# Reshaping a minibinder against Coq4

The binder covers a mixed surface on Coq4, a ubiquinone biosynthesis protein from Sphingomonadales. Helices present tyrosine and alanine among polar and charged side chains, and neighbouring loops add prolines and other nonpolar groups.

Target sequence: MDDTPYLARGVQMLGTDSSILISSSKYLNDPRLREWVAKIALKKNGSDYPPAAEMYELINILNDMRDYDRLEALLKEERKDNPLLDSWLAEGYCSDYAIDDLKDCAPGTVGGIYYQAATKGSYEVQIVPNFKPQNQWQYYSLRAGQTHDYEHILTGAGFNYIGELLPYWFRLATIDTHIKNKELAGEMNVMGILGTTRYLIRTVLHYPETWGAALKCIEQGISIGRNSDPFWMAKMEDVWNTPLEEARAQLGVRGAVDLDTEAEGEIWSGLKPK

Starting binder, 65 residues in three helices: SNEEMKRHIEAAIEYFRREAALVGDPELERRMLEVIRDAEEDVEENGPSKEIYDEFLRKMFKLLR

Predicted complex (target, then binder):
Amino acid sequence: MDDTPYLARGVQMLGTDSSILISSSKYLNDPRLREWVAKIALKKNGSDYPPAAEMYELINILNDMRDYDRLEALLKEERKDNPLLDSWLAEGYCSDYAIDDLKDCAPGTVGGIYYQAATKGSYEVQIVPNFKPQNQWQYYSLRAGQTHDYEHILTGAGFNYIGELLPYWFRLATIDTHIKNKELAGEMNVMGILGTTRYLIRTVLHYPETWGAALKCIEQGISIGRNSDPFWMAKMEDVWNTPLEEARAQLGVRGAVDLDTEAEGEIWSGLKPK
Amino acid sequence: SNEEMKRHIEAAIEYFRREAALVGDPELERRMLEVIRDAEEDVEENGPSKEIYDEFLRKMFKLLR
């Protein structure tokens, strides 16, 4: 039997000037990621603390750590048993438009809603430009970025910080539902699970009045992701001029109810207390 | 703090520099790199600040819209 004390069991002390814990996850062994996790747990949002900036740090850390050869192998294996993913990657469709291409979309259509969010809303919205992906992971990453804002619209999320939880948990659930290889699904979800952790911590511990709305977003995101077609692979341009409810039906979106989280998003941001 | 804001600016610049390398449009790439250079020079001359961070993002998003 292992006689090592409980707190030291499964831990190896390194021969350094300091002690560190060794995780079974390579990501959690990186000191930059450990600092990032600690930082998101300790800080509130505020006028001098831009909540989105933490995501750039996370993205950069994860991009440095990913084993791209392993990811390519995992994607190659997944395609053998996943004909939808195989077709999607083989076609390689990339969006290529500017915000002004949406300006004539009627109100209430997907394109009309997106145009209003991108030009009139207070929440930071950007259109991810087309780039030339060099491999399957870059293609996945490009398309995930290009569809994210549409996922807000289709799943019923507002363009505000609390509303972000809906597409986050939608993506976490839909990837697990539609990607058969669980190592690949995990890799596809690393950014999302870490990003959503800051929301979970800050709603409950720093902005508890926002937790009820956050919980509704999480619940709806999970439900939509489990029960819907994998519309994160869709060509969103095909529904630009389609009224929202018709677009949801066309894309196989099930369970979306528009959630108003604007007030909670403002509270959570720390910029305008309620 | 200035040190924390410096990290945020540097992280955003690193992110958009990678994006600029991938956009596949030489004119857009050039304009993105110009926005990056201007922000780097502003930080060097005036020190990091939320104003520099916000202006950098505003300029960058204007290019990408």

Every structure and outcome here is computed, and none has been measured. Substitutions always refer to the binder, and each mutant is compared with its parent, the best design so far.

## 1. L22F/Y53I

Problem: Would L22F/Y53I be expected to raise or lower binding?

Solution: Lower it, most likely by a lot. In the parent, L22 on helix 1 rests against target F131, and Y53 on helix 3 covers target P50 and A53. The mutant cannot be placed reliably. Extra bulk at 22 or the missing ring at 53 could be responsible.

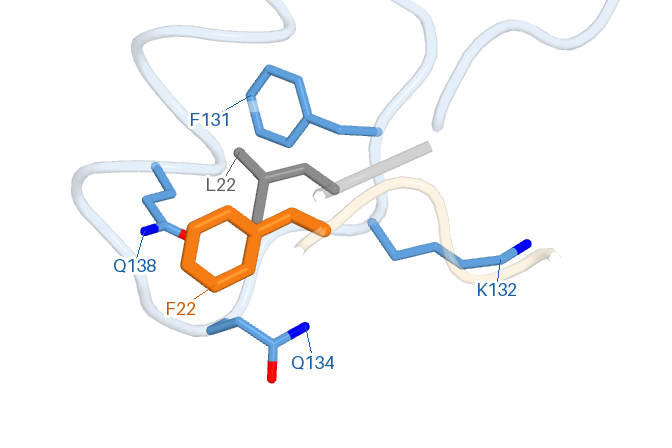
L22F near target F131 and K132, with the old side chain gray, the new one orange and target residues blue. Dashes in these pictures mark polar contacts in a single prediction; a bond that most other predictions lack is treated as absent in the text.

## 2. Y15N/L22Q

Problem: Does Y15N/L22Q strengthen the binder's hold?

Solution: No, predicted binding gets much weaker. Y15, on helix 1, normally lies against target Y56 and I59. Here both it and L22 become polar amides, and no dependable complex emerges, plausibly because nonpolar target surface loses its cover.

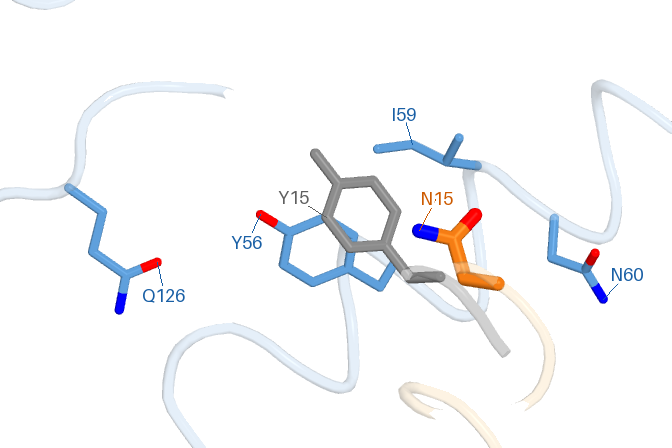
Y15N beside target Y56, I59 and N60.

## 3. E14T/G24E

Problem: Does E14T/G24E hold the target more tightly?

Solution: Yes, according to the prediction. On helix 1, E14 hydrogen-bonds to target N60 but sits near the like charge of target D64. Threonine gives up the bond, keeps the contact and removes the charge. In the following loop, E24 settles against target K132, which glycine only grazed. Either change could help, and both carry forward into the new parent.

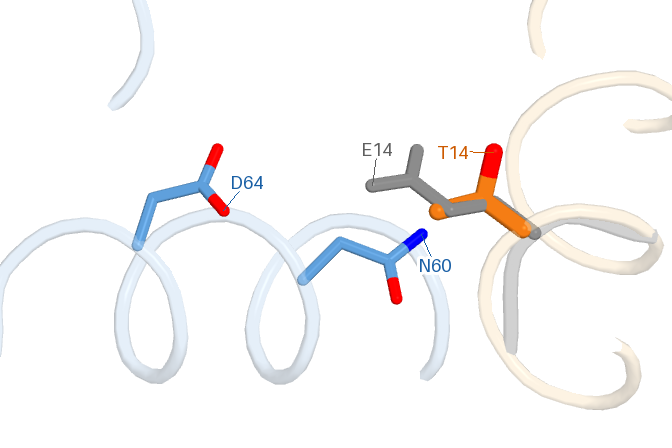
E14T with target N60 and D64.

## 4. Y15K/F61H

Problem: True or false: Y15K/F61H makes a weaker binder.

Solution: True, it is predicted to be far weaker. The parent sets Y15 against target Y56 and I59, and F61, on helix 3, against target E124 and Q126. The mutant's position is uncertain, but a charged lysine and a more polar histidine may be poor substitutes for those rings.

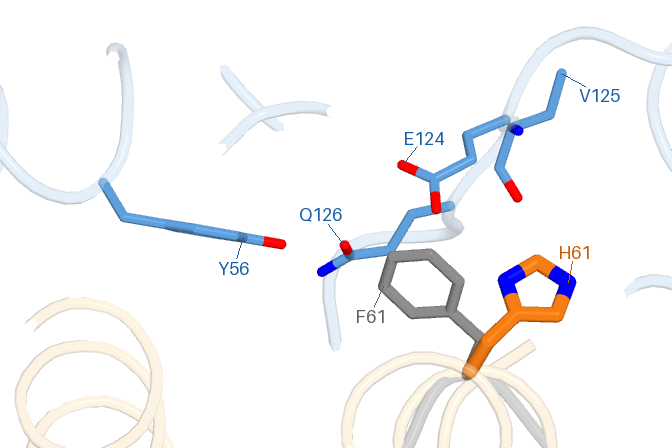
F61H laid onto the parent's pose, near target E124 and Q126.

## 5. E4K/K50D/R65A

Problem: How does E4K/K50D/R65A compare with the parent in affinity?

Solution: Its predicted affinity falls far short, with no settled binding mode. E4 on helix 1 forms a salt bridge with target K43, and K50 on helix 3 touches target D48, so both reversals could bring like charges together. Alanine also removes most of the terminal R65 side chain, which reaches target I99 and A118.

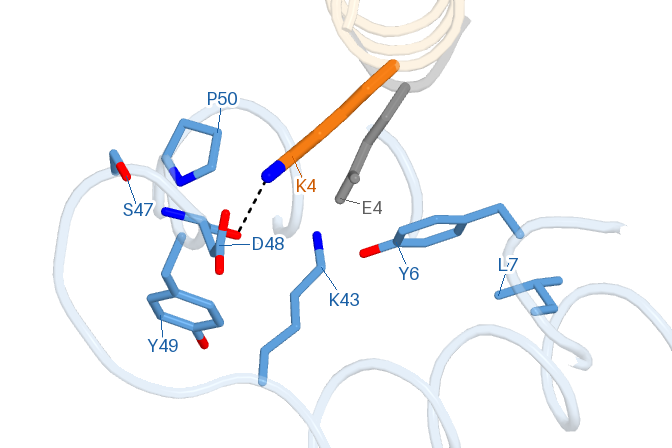
E4K near target K43, D48 and Y49.

## 6. R7Q/R18Y

Problem: Should we expect R7Q/R18Y to raise or lower binding?

Solution: Lower it, the prediction says. On helix 1, Q7 removes a positive charge near target K39 but only brushes that residue and target E57. Y18 makes scant contact with target N63, where arginine rested. The lost contact may outweigh any relief from repulsion.

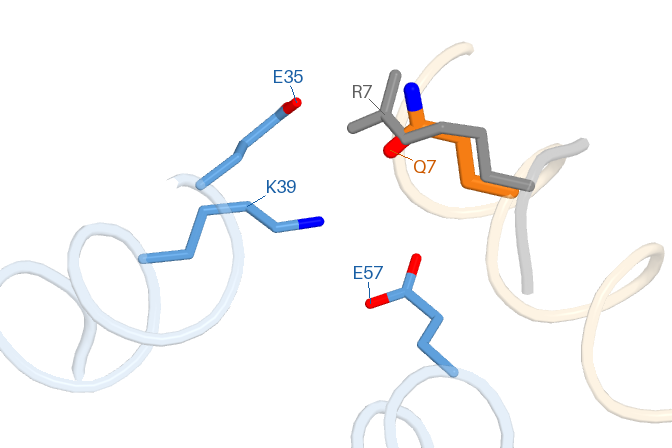
R7Q among target E35, K39 and E57.

## 7. A12L/F16Y/F61Y/R65I

Problem: Does A12L/F16Y/F61Y/R65I strengthen binding?

Solution: No, computed binding weakens greatly, and the complex is unresolved. In the parent, A12 and F16 on helix 1 both meet target Y56, so enlarging them might crowd it. The added hydroxyl at 61, or losing arginine's hydrogen bond to the target A118 backbone, could also matter.

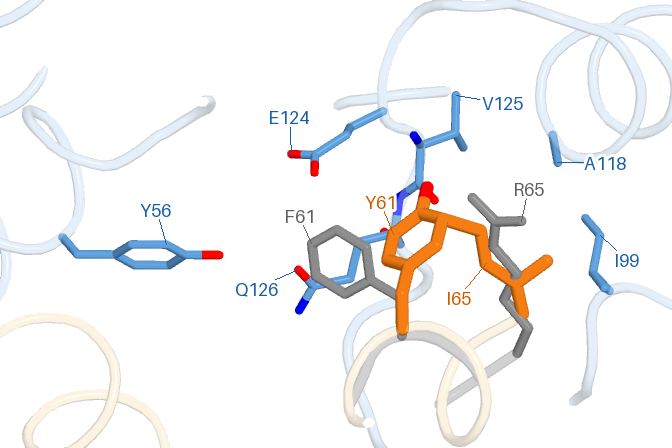
R65I and F61Y laid onto the parent's pose, with target I99, A118, E124 and Q126.

## 8. A11L/Y15F/R18K

Problem: Does A11L/Y15F/R18K grip more tightly?

Solution: Seemingly not; its modelled grip loosens sharply. A11 on helix 1 nestles against target Y56 and E57, with its backbone bonded to target N60, and leucine may not fit there. Without a trustworthy placement, we cannot separate that from losing the Y15 hydroxyl or changing R18 beside target N63.

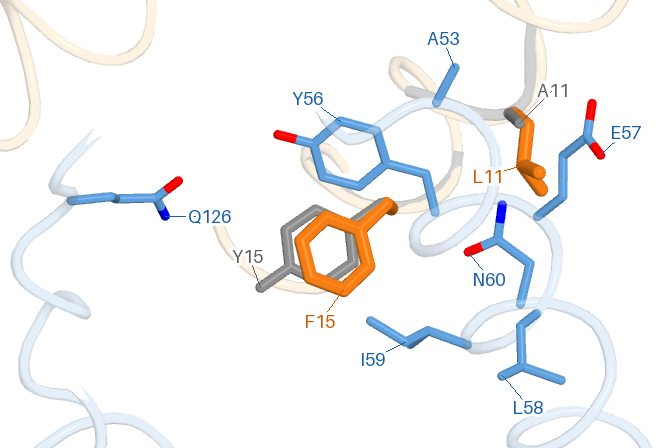
A11L and Y15F laid onto the parent's pose, around target Y56, E57, I59 and N60.

## 9. E4I/Y53Q

Problem: True or false: E4I/Y53Q weakens binding.

Solution: True, and the predicted loss is large. Isoleucine cannot form a salt bridge with target K43. The parent's Y53 lies across target P50, P51 and A53 and hydrogen-bonds to the backbone there. Glutamine probably cannot replace that broad ring, although the mutant gives no reliable structure to check.

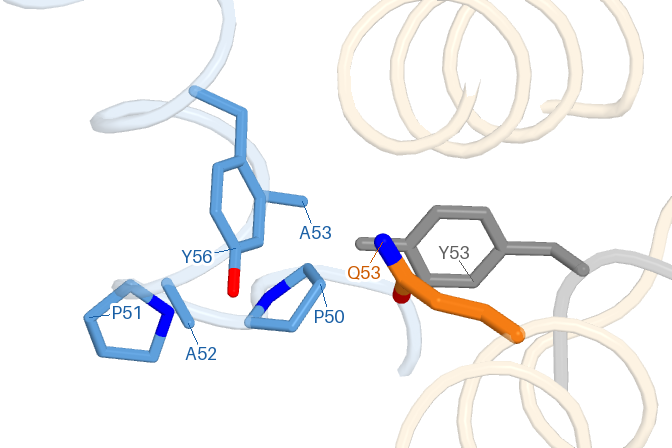
Y53Q beside target P50, P51 and A53.

## 10. A11T/R18T/Y53G/F61Q

Problem: Where does A11T/R18T/Y53G/F61Q stand against the parent?

Solution: Far below it in predicted affinity, with no clear docking position. Helix 3 loses the rings at 53 and 61, position 18 shortens beside target N63, and a branched side chain replaces A11 next to target Y56. Any of these could be costly.

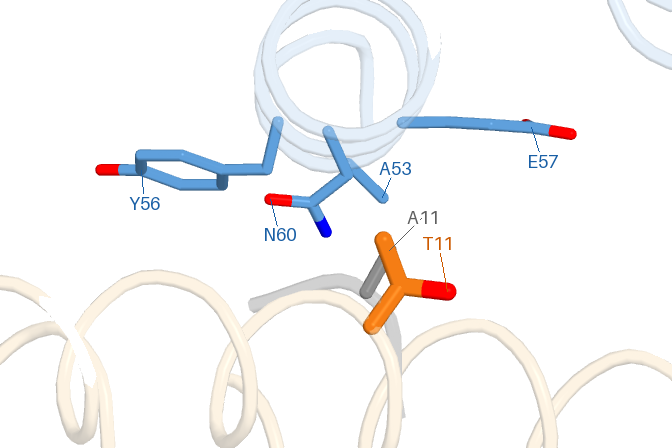
A11T with target Y56, E57 and N60.

## 11. E4Y/T14N/V23Y

Problem: Would E4Y/T14N/V23Y raise or lower binding?

Solution: It is expected to lower it. Y4 lies against target K39, K43 and Y49 but forfeits the salt bridge, and N14 scarcely reaches target N60. In the binder's loop, Y23 gains contact with target N130 and F131. Elsewhere, R18 trades target N63 for a salt bridge with target D64, and R65 loses its backbone bond to target I99. The new contacts apparently do not repay the losses.

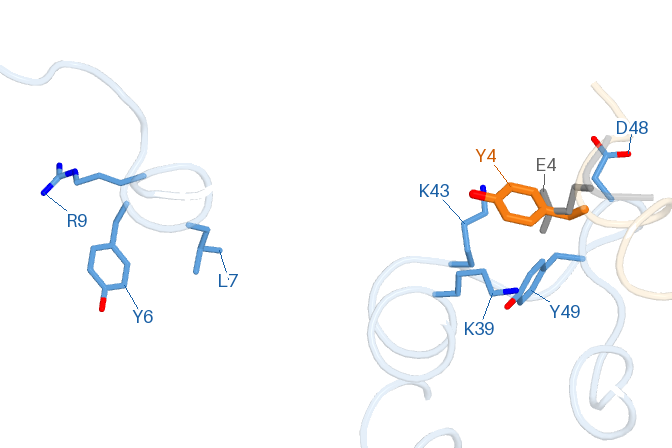
E4Y near target K39, K43 and Y49.

## 12. E4I/M5K/F61L/R65Y

Problem: Does E4I/M5K/F61L/R65Y give a stronger hold?

Solution: No, the predicted hold is much weaker, and the binder finds no definite seat. Both ends of the chain change: E4 and M5 normally meet target K43 and P50, while F61 and R65 lie by target E124 and I99. Disturbing these together may remove too much support.

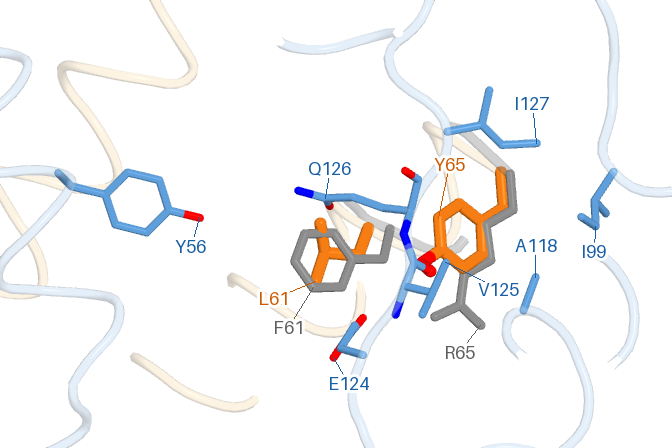
R65Y and F61L with target I99, A118, E124 and Q126.

## 13. A12P/Y15K/F16L

Problem: Does A12P/Y15K/F16L cling more tightly?

Solution: Seemingly not; computed binding drops steeply. All the replaced residues touch target Y56 in the parent. The mutant's arrangement is uncertain, but it strips aromatic rings from that patch, and proline probably disrupts helix 1.

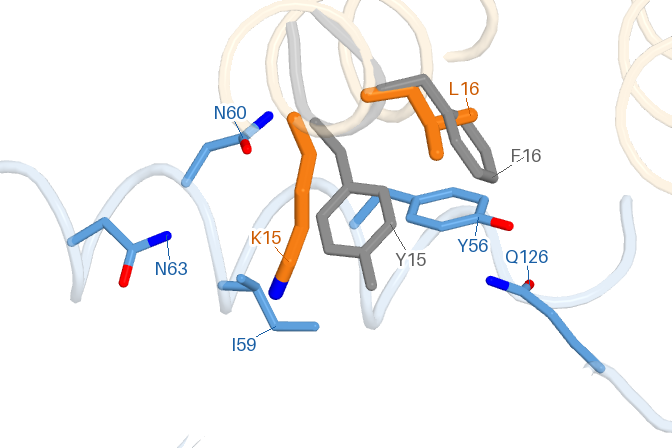
Y15K and F16L laid onto the parent's pose, near target Y56 and I59.

## 14. S1D/V23M

Problem: True or false: S1D/V23M makes a weaker binder.

Solution: False; predicted binding barely shifts. Position 1 makes no lasting target contact either way. M23 meets target F131 more fully than valine does, while F61 loses target E124, and these changes may cancel. The parent stays.

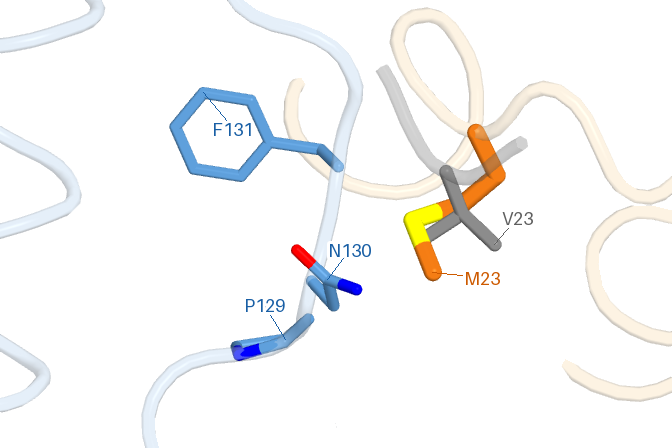
V23M beside target P129, N130 and F131.

## 15. E19Y/F61M/R65F

Problem: How does the affinity of E19Y/F61M/R65F compare with the parent's?

Solution: It is predicted to fall short. Y19 on helix 1 leans on target P129 and F131, which glutamate only skimmed, and M61 meets target I127 instead of E124 and Q126. F65 touches target I99, A118 and I127 but lacks the hydrogen bonds that R65 makes. Added nonpolar contact may not compensate for what disappears.

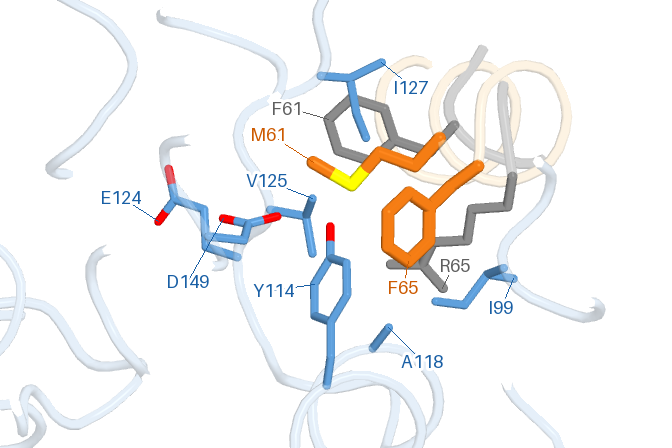
R65F and F61M among target I99, A118, E124 and I127.

## 16. H8Y/F16W/E19Q

Problem: Would H8Y/F16W/E19Q be expected to raise or lower binding?

Solution: Raise it, most likely. On helix 1, Y8 keeps histidine's contacts with target P50 and A53 and extends to target Y49 and E57. W16 stays against target Y56 and adds a hydrogen bond to it, while Q19 only grazes target F131. R18 exchanges target N63 for a salt bridge with target D64, and F61 loses target E124. The larger rings are a plausible cause, though neither is tested alone. This mutant becomes the parent.

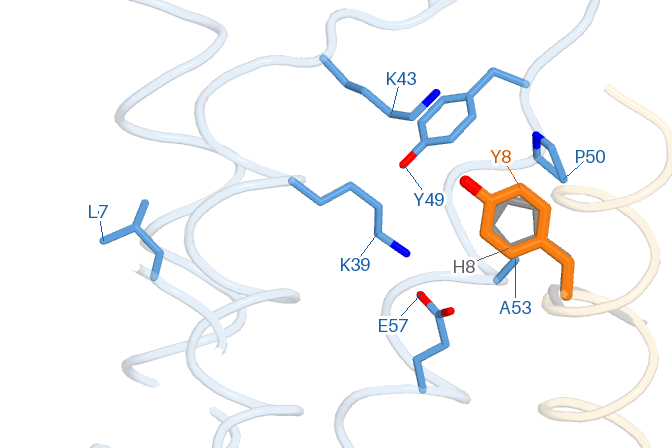
H8Y with target Y49, P50, A53 and E57.

## 17. E29K/E44A/K50R/L64I

Problem: Does E29K/E44A/K50R/L64I strengthen the hold?

Solution: Yes, it strengthens predicted binding. Where lysine touched target D48, R50 hydrogen-bonds to the target S47 backbone and rests on target P50. Further along helix 3, I64 keeps target P129 and adds target I127 and V128, a good nonpolar match. W16, F61 and R65 also gain contact with target P129, E124 and I99, respectively. Positions 29 and 44 on helix 2 make no persistent contact, so any contribution from them is unexplained. All four substitutions carry forward.

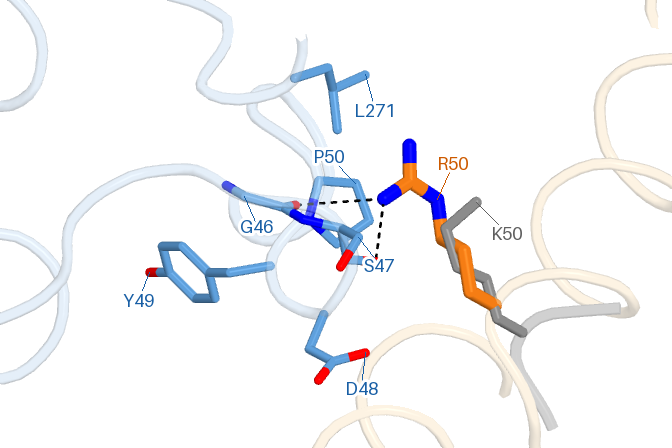
K50R near target S47, D48 and P50.

## 18. A12R/L22I

Problem: Does A12R/L22I hold on more tightly?

Solution: Seemingly not; its predicted grip loosens greatly. R12 touches and hydrogen-bonds to target Y56, but W16 loses both its bond and its contact there, and R50 loses its bond to target S47. I22 still meets target F131, and Y8, R18 and Q19 even gain contacts. Arginine may be displacing tryptophan from the target's tyrosine, though L22I could share the blame.

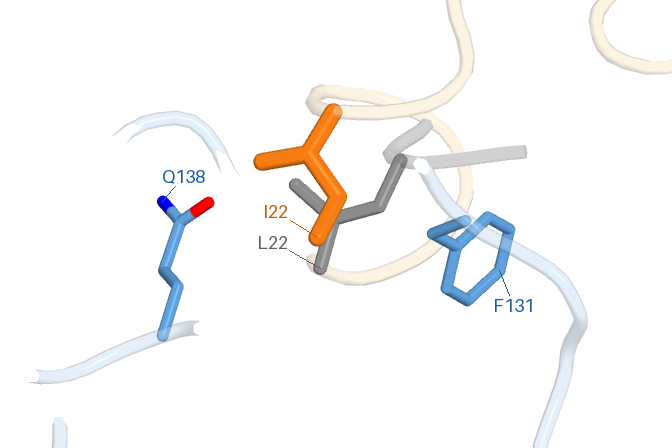
L22I with target F131 and Q138.

## What the predictions favor

The best design is mutant 17, which carries H8Y/E14T/F16W/E19Q/G24E/E29K/E44A/K50R/L64I. It is predicted to bind far better than the start, with a confidently modelled interface.

Final sequence: SNEEMKRYIEAAITYWRRQAALVEDPELKRRMLEVIRDAEEDVAENGPSREIYDEFLRKMFKLIR

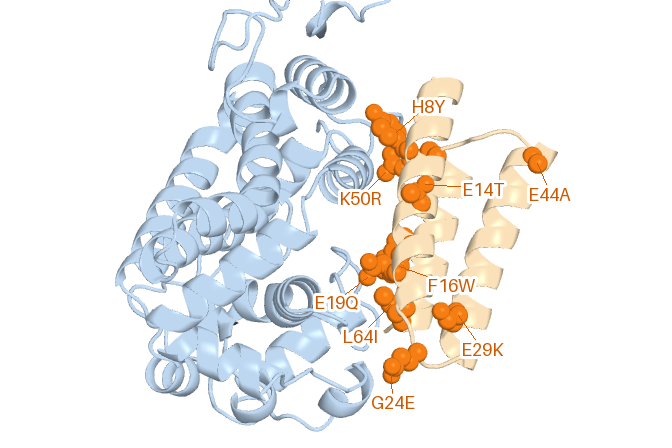
The final complex, with the target pale blue, the binder pale orange and side chains that differ from the start as orange spheres.

Every mutant combines substitutions, so lessons about single positions are inferences. The predictions favor enclosing target Y56 with small alanines at binder positions 11 and 12, tyrosine at 15 and tryptophan at 16. Tyrosines at 8 and 53 suit target P50 and A53. Along the target loop from E124 to K132, the favored binder residues are F61, I64, L22 and E24.

Around this core, the predictions favor glutamate at 4 facing target K43, neutral threonine at 14 by target N60, arginine at 18 facing target D64, and arginines at 50 and 65 that reach the target's backbone. They disfavor enlarging 11 or 12, replacing Y15, L22, Y53 or F61, placing like charges together, and trading the polar bonds at 4 and 65 for nonpolar bulk.